Q: The target is the DUF1203 domain-containing protein from Paremcibacter congregatus: MRRQQMSFIFNALDDREFSHLYGLSDAELAAQGVVTRIADSPSFPCRVTLEGARIGERVLLLNHTHLDVNSPYRASYAIYVRDGAKTRRLAPGELPDYLQNAQIALRAFDRKALLVAYQLTPGSDAHDYLDEMLAQPEVAHVDVHFAGPGCYFGRVTRCP

The starting minibinder is: MSEEEKLRELEEHLEGFLRELEFLLKAFEKKGPPNPEKSLEILFKSFIEDLEHFEKHGEFPHF

This is the structural model for those sequences.
């Protein structure tokens, strides 16, 4: 089904932020506070590819400041990145398949990174909430976190 | 996983839950979430499901 009135882009993290870590040994990574794991299931969601890791794949667990601004909502969290990951580019109005069966929080922020709106939702219902939130002109972006632990997953912005 | 590592994971997961609760409460200070009953349901259901996973597997799900 084609969505002709979509007005947002779901943004993965840029692989250039992490490429200096790719291929390093466990010891070299530990020296930088990065934990390595070998994925034993697809349930290691990568924030660069927006997909779960493949079984047997090396994943990096690292602290990432996803809202790095002068705001009370300045925040960081531990995230997974697949070793060697390349940034996923999604089409307008497209959401990652990984979210389809996830429970997520939508945190809508203004240009000063102050909270405007918030909703917890199954990922399958997220599209309509995102449309509604981003229709509000004061909303600059919506950050998507997993419900429960609150881990950052990705950022949604209006299409230019 | 050692008992110390399990306690650390539990503490970190609880801190995440409390942070999501704080966001939900902050939203009520303004207009509230568009669907507050759904938000409360998911907040607690997700936390309980994660605890059940921890009891069964000795570790939380990966996120």
């Amino acid at each position: 089904m084609r969505r002709q009135q979509m007005s947002f882009i779901f943004n993965a993290l840029d692989d250039r932020e992490f490429s200096h870590l790719y291929g390093l040994s466990d010891a070299e990574l530990a020296a930088q506070g990065v934990v390595t794991r070998i994925a034993d299931s697809p349930s290691f969601p990568c924030r660069v590819t927006l997909e779960g890791a493949r079984i047997g794949e090396r994943v990096l667990l690292l602290n990432h400041t996803h809202l790095d601004v002068n705001s009370p909502y300045r925040a960081s969290y531990a995230i997974y990145v697949r070793d060697g990951a390349k940034t996923r580019r999604l089409a307008p109005g497209e959401l990652p398949d990984y979210l389809q069966n996830a429970q997520i929080a939508l945190r809508a922020f203004d240009r000063k990174a102050l909270l405007v709106a918030y909703q917890l939702t199954p990922g399958s219902d997220a599209h309509d909430y995102l449309d509604e939130m981003l229709a509000q002109p004061e909303v600059a972006h919506v950050d998507v976190h997993f419900a429960g632990p609150g881990c950052y997953f990705g950022r949604v912005t209006r299409c230019p | 996983m050692s008992e110390e590592e399990k306690l650390r994971e539990l503490e970190e997961h609880l801190e995440g839950f409390l942070r999501e609760l704080e966001f939900l409460l902050k939203a009520f200070e303004k207009k509230g979430p568009p669907n507050p009953e759904k938000s409360l349901e998911i907040l607690f259901k997700s936390f309980i499901e994660d605890l059940e996973h921890f009891e069964k597997h000795g570790e939380f799900p990966h996120f």

All structures and binding changes here are computed predictions rather than measurements.

If I introduce P34I+K45A into the binder, does predicted binding go down?

A: No, it goes up, and this mutant becomes the parent sequence. Loop residue P34 rests against target Q119 and Y129. Isoleucine reaches Y129, E132 and M133, and its backbone hydrogen-bonds to Q119, plausibly using the NH that proline lacks. Position 45 in helix 2 has no steady contact either way, so P34I is the likelier contributor, though it isn't isolated.

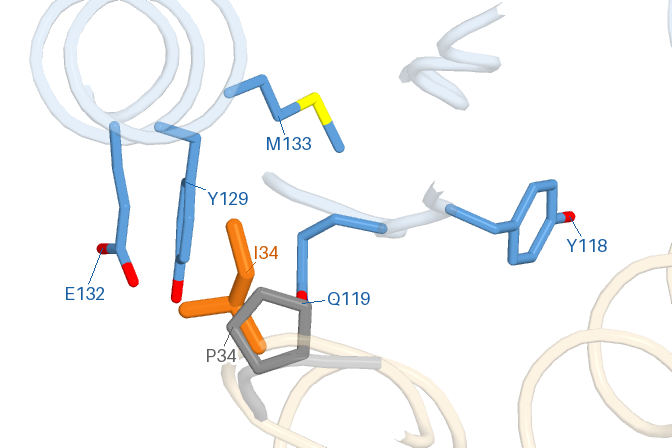
P34I near target Q119, Y129, E132 and M133, with the old side chain gray, the new one orange and target residues blue. These views use one predicted model apiece and draw its polar contacts as dashes; the text goes by what most predictions agree on, which may be fewer bonds.

Q: Does F17G+F63G retain, exceed or fall short of the parent sequence's predicted binding?

A: It falls far short. The binder's terminal F63 lies against target F146, P149 and C151 and hydrogen-bonds to R47 through its backbone; glycine gives all that up. F17 in helix 1 only grazes the target, but glycine there may also destabilize the helix.

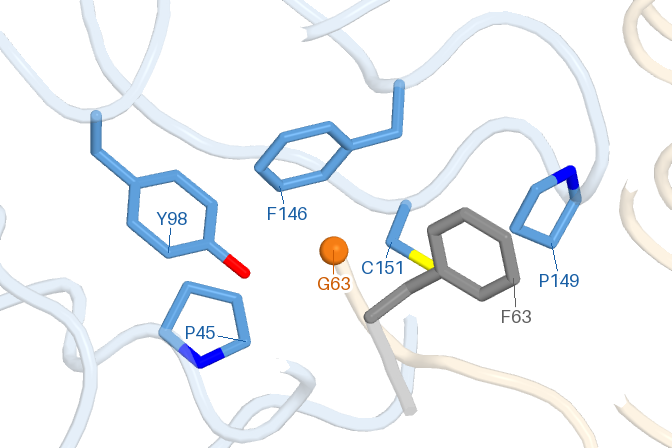
F63G near target F146, P149 and C151.

Q: True or false: I34V+H62R is predicted to bind less tightly than the parent sequence.

A: True, much less tightly. The smaller valine in the loop loses target E132. In the binder's tail, arginine trades histidine's hydrogen bond to target Y80 for a salt bridge with D40, which apparently cannot make up for the losses.

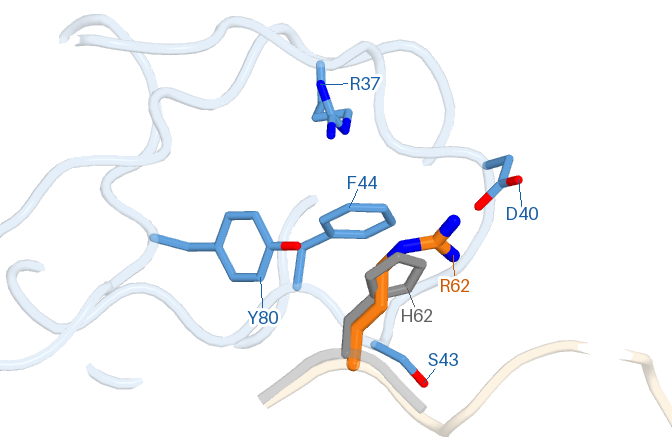
H62R near target D40, S43, F44 and Y80.

Q: So if I introduce G32L+P33V+F63Y, does modelled binding drop?

A: No, it rises, and these mutations join the parent sequence. Where G32 has no steady contact, leucine meets the hydrophobic target residues L115 and V116. The backbones of binder L32 and I34 now pair with target Y118, suggesting a better anchored loop. V33 stays peripheral, and Y63 keeps phenylalanine's contacts.

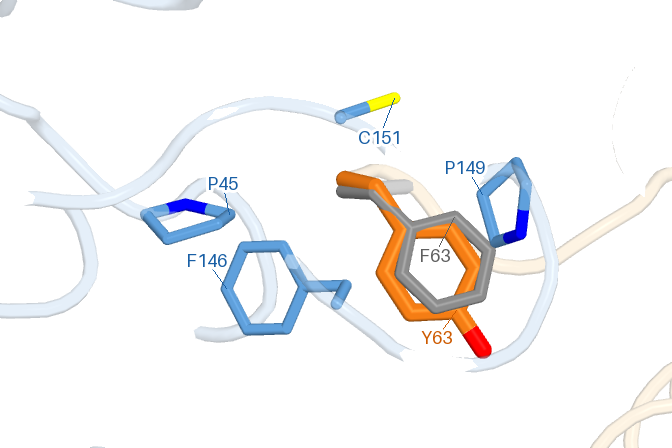
F63Y near target P45, F146, P149 and C151.

Q: Does L32M+N35V match, beat or trail the parent sequence in predicted binding?

A: It trails. Both loop positions keep their contacts, M32 with target L115, V116 and Y118, and V35 through its backbone with Q119. Binder K38 even gains a salt bridge to target D125, so the contacts don't explain the decline.

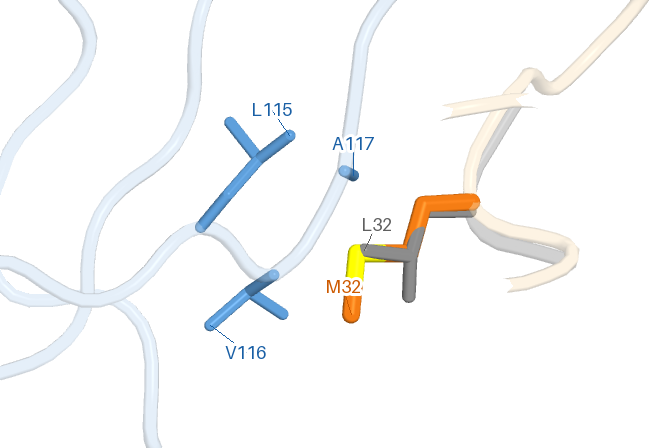
L32M near target L115, V116 and A117.

Q: True or false: E20Y+L32Y weakens computed binding.

A: True, and greatly. E20 in helix 1 forms a salt bridge with target R107, which neutral tyrosine loses despite reaching L120, A147 and G148. Binder Y32 keeps leucine's contacts and adds target A117. The lost charge pair or the added bulk may outweigh the new contacts.

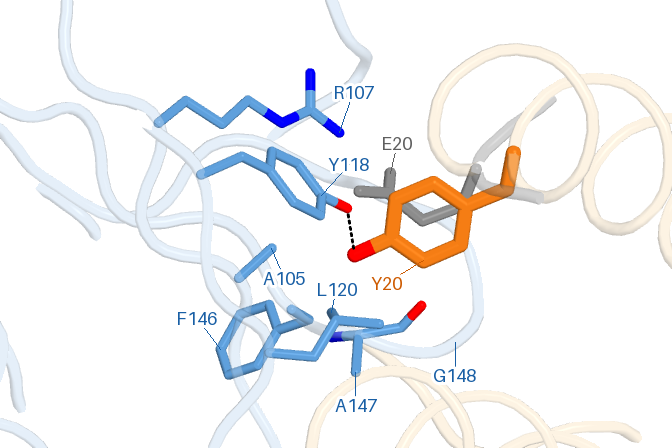
E20Y near target R107, Y118, L120 and A147.

Q: With F23Q+K38N, does predicted binding go down?

A: Yes, it drops. F23 in helix 1 nestles among target Y73, R107, L115 and Y118, whereas glutamine keeps only Y118, suggesting this patch prefers a broad nonpolar ring. In helix 2, N38 loses lysine's glancing contacts, and neighboring S39 loses its hydrogen bonds to the target.

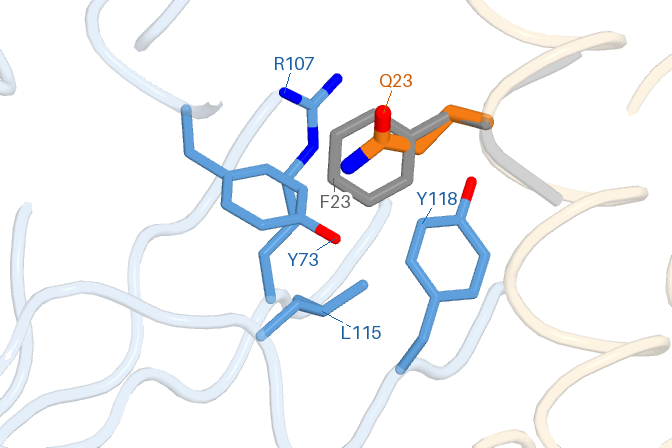
F23Q near target Y73, R107, L115 and Y118.

Q: Is E20R+F23H+L32F expected to retain, exceed or fall short of the parent sequence's binding?

A: It is expected to fall far short. Arginine replaces the salt-bridge partner of target R107 with a like charge and contacts G148 and P149 instead. Binder H23 keeps only target Y118. Both helix 1 mutations plausibly hurt, while F32 preserves the loop's contacts and adds target A117.

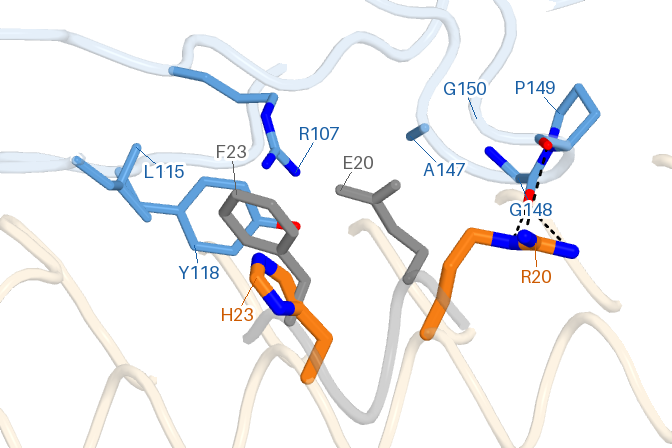
E20R+F23H near target R107, Y118, G148 and P149.

Q: True or false: R19M+I42Y has lower predicted affinity than the parent sequence.

A: True. In helix 1, methionine cannot make arginine's hydrogen bond to target Y77. In helix 2, tyrosine keeps isoleucine's contacts with target L120, T121 and P122 but loses Q103. Either loss could matter.

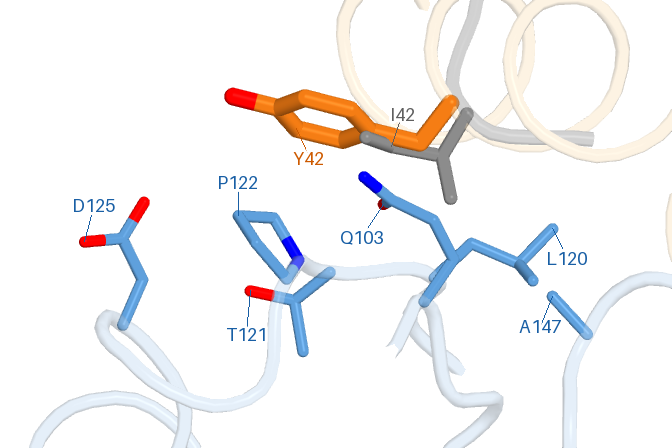
I42Y near target Q103, L120, T121 and P122.

Q: If I make G16L+R19L+H62V, does computed binding fall?

A: No, it holds about steady, and the parent sequence stays. In helix 1, L16 settles against target P149 while L19 lets go of target Y77. The tail's V62 still touches target F44 and Y80, without histidine's hydrogen bond. Gains and losses may cancel.

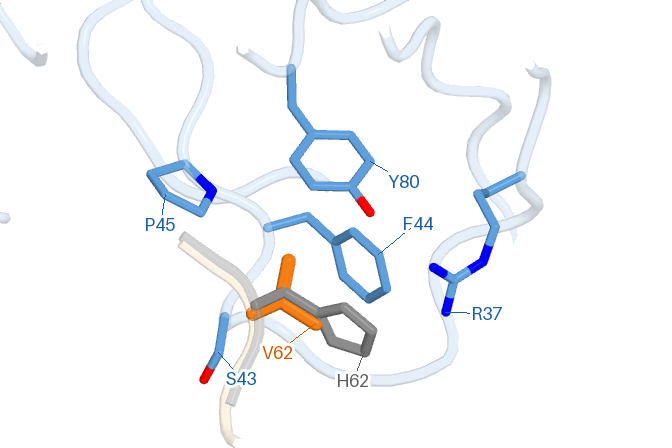
H62V near target F44 and Y80.

Q: Where does S39F+I42L land in predicted binding: level with the parent sequence, above or below?

A: Far below. S39 in helix 2 hydrogen-bonds to target Q119 and the backbone of L120, whereas phenylalanine has no hydroxyl and only brushes L120. Binder L42 also loses target Q103. A small polar residue seems to suit position 39, although the effects aren't separated.

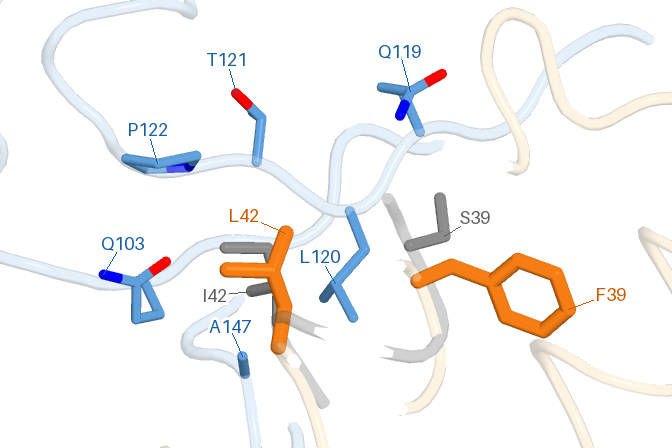
S39F+I42L near target Q103, Q119, L120 and P122.

Q: True or false: E20G+L32F+K38E is modelled to bind less tightly.

A: True. Glycine removes the salt bridge to target R107. Binder E38 gains a hydrogen bond to target Y129 but puts a negative charge near D125. These electrostatic costs may outweigh that bond and the added contact between binder F32 and target A117.

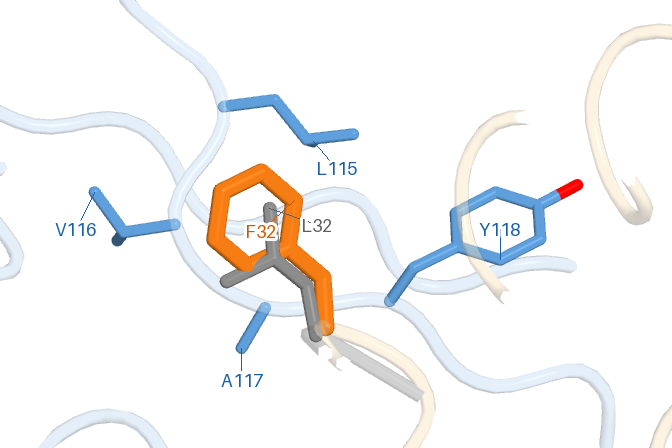
L32F near target L115, V116, A117 and Y118.

Q: So if I introduce G16A+S46A, does predicted binding go down?

A: No, it goes up, making this the parent sequence. Both old residues only skim the target. A16 in helix 1 now sits against target P149, and A46 in helix 2 against target Q103 and A147. Alanine may fill these shallow gaps while also stabilizing the helices.

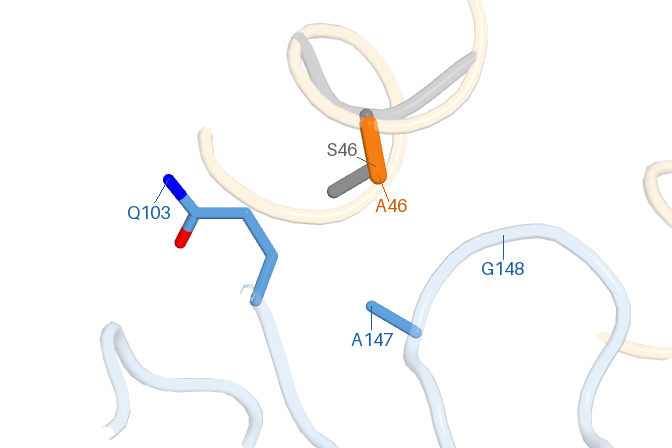
S46A near target Q103, A147 and G148.

Q: Does E20Q+V33I+E49R retain, exceed or fall short of that modelled binding?

A: It roughly retains it and isn't carried forward. Glutamine hydrogen-bonds to target R107, suggesting a neutral polar partner can stand in for the salt bridge. Binder I33 touches target Y118 as valine does, and R49 in helix 2 gains a hydrogen bond to the backbone of target N101, which could mask a cost.

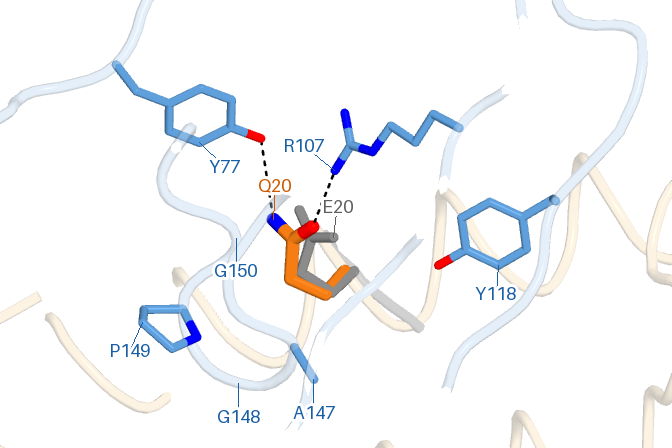
E20Q near target R107, P149 and G150.

Q: True or false: L32H+I34F+Y63H loosens predicted binding.

A: True, although the backbone hydrogen bonds to target Y118, Q119 and R47 survive, and binder F34 covers much the same surface as isoleucine. Polar histidines may be poorer partners for the hydrophobic patches around target L115 and F146.

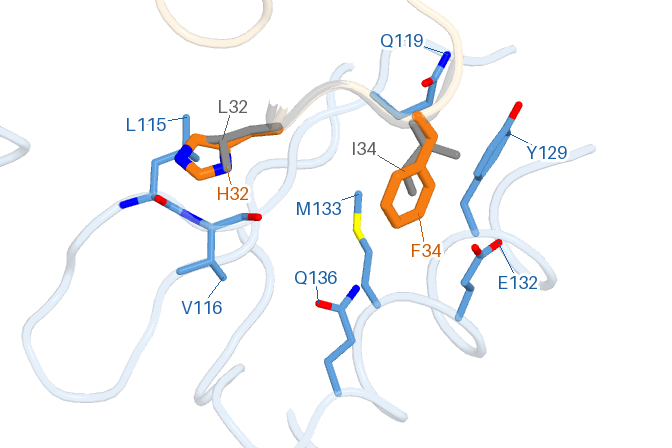
L32H+I34F near target L115, V116, Y129 and M133.

Q: If I try A16P+H62F, does computed binding drop?

A: Yes, it does. Proline still touches target P149 but may distort helix 1, where H13 and E20 both lose that contact. In the tail, phenylalanine keeps target F44 and gains R37 but loses Y80, hydrogen bond included.

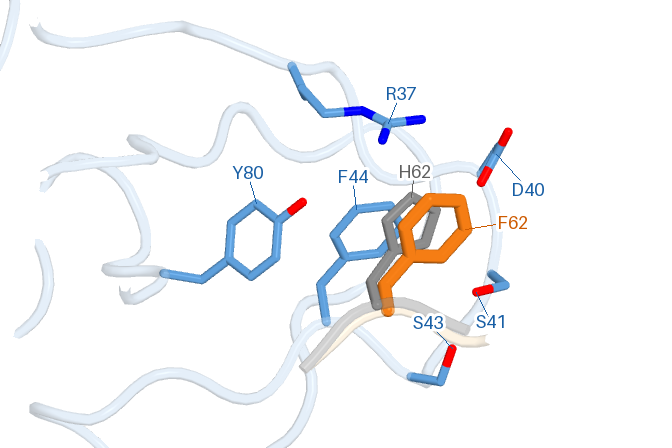
H62F near target R37, F44 and Y80.

Q: Does A16G+I34L+I42V match, beat or trail the parent sequence's predicted binding?

A: It trails by a wide margin. The original residues contact target P149 from helix 1, Y129 and M133 from the loop, and L120 and P122 from helix 2. The mutant cannot be placed reliably on the target, so there are no new contacts to explain the result.

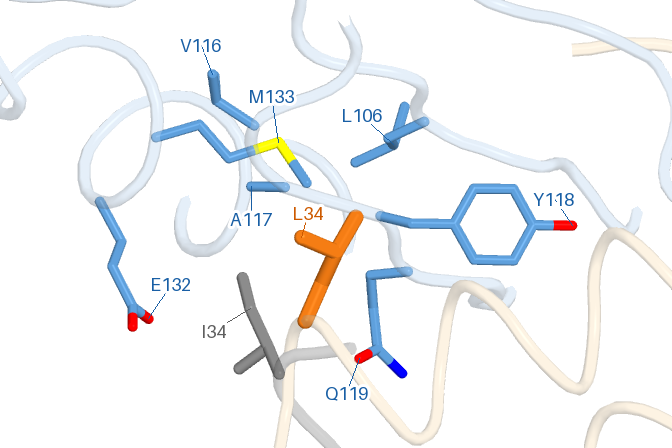
I34L, laid onto the parent sequence's pose, near target Y118, Q119, E132 and M133.

Q: True or false: A16V+I42W is expected to bind less tightly than the parent sequence.

A: True, far less. Both larger residues keep their predecessors' target partners, but binder H13 and E20 lose target P149, and E20 also loses target G150. The extra bulk may keep the helices from seating closely.

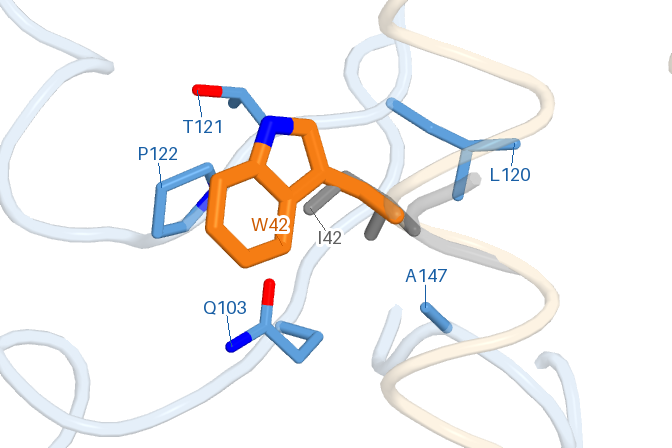
I42W near target Q103, L120, T121 and P122.

Q: With L32W+H62I, does predicted binding go down?

A: Yes, sharply. Tryptophan touches target L115, V116 and A117 but loses leucine's backbone pairing with Y118, perhaps because its size shifts the loop. In the tail, isoleucine stays against target F44 and Y80 without the hydrogen bond. Valine loses that bond too in a mutant that holds steady, which casts more suspicion on L32W.

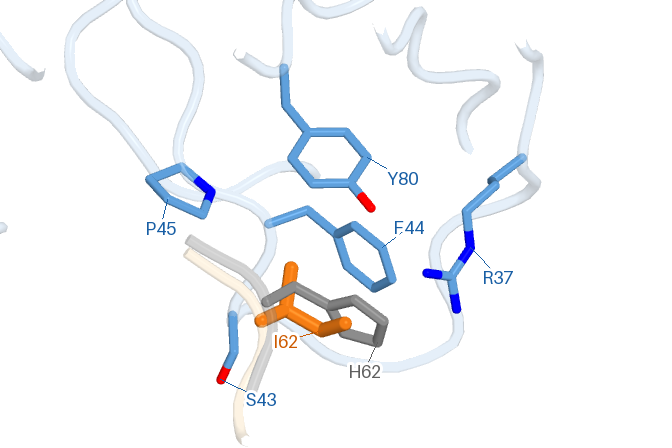
H62I near target S43, F44 and Y80.

Q: Which design comes out best overall?

A: The one carrying G16A+G32L+P33V+P34I+K45A+S46A+F63Y, with a confidently modelled interface and far better predicted binding than the start: MSEEEKLRELEEHLEAFLRELEFLLKAFEKKLVINPEKSLEILFAAFIEDLEHFEKHGEFPHY

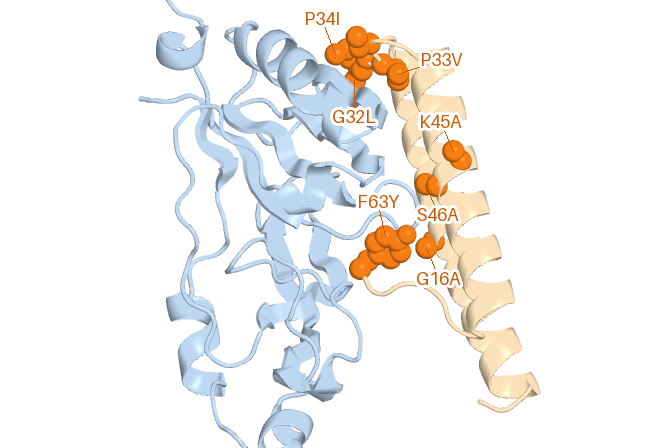
The final complex, with the target pale blue, the binder pale orange and side chains that differ from the start as orange spheres.

Q: What does this target want from a binder?

A: The predictions favor a loop that pairs its backbone with target Y118 and offers aliphatic side chains: L32 for target L115 and V116, and I34 for target Y129 and M133. In helix 1, they favor glutamate, or perhaps glutamine, at position 20 facing target R107, with F23 alongside. In helix 2, they favor S39 hydrogen-bonding to target Q119 and L120, and I42 against target Q103 and L120 through P122. Alanine suits binder positions 16 and 46. In the tail, H62 suits target F44 and Y80, and tyrosine or phenylalanine at 63 covers target F146, P149 and C151.

The predictions argue against bulky aromatics at binder positions 32, 39 and 42, polar replacements for F23, proline at 16, stripping the ring from 63, and leaving target R107 without its polar partner. Because every mutant combines mutations, each of these preferences remains an inference.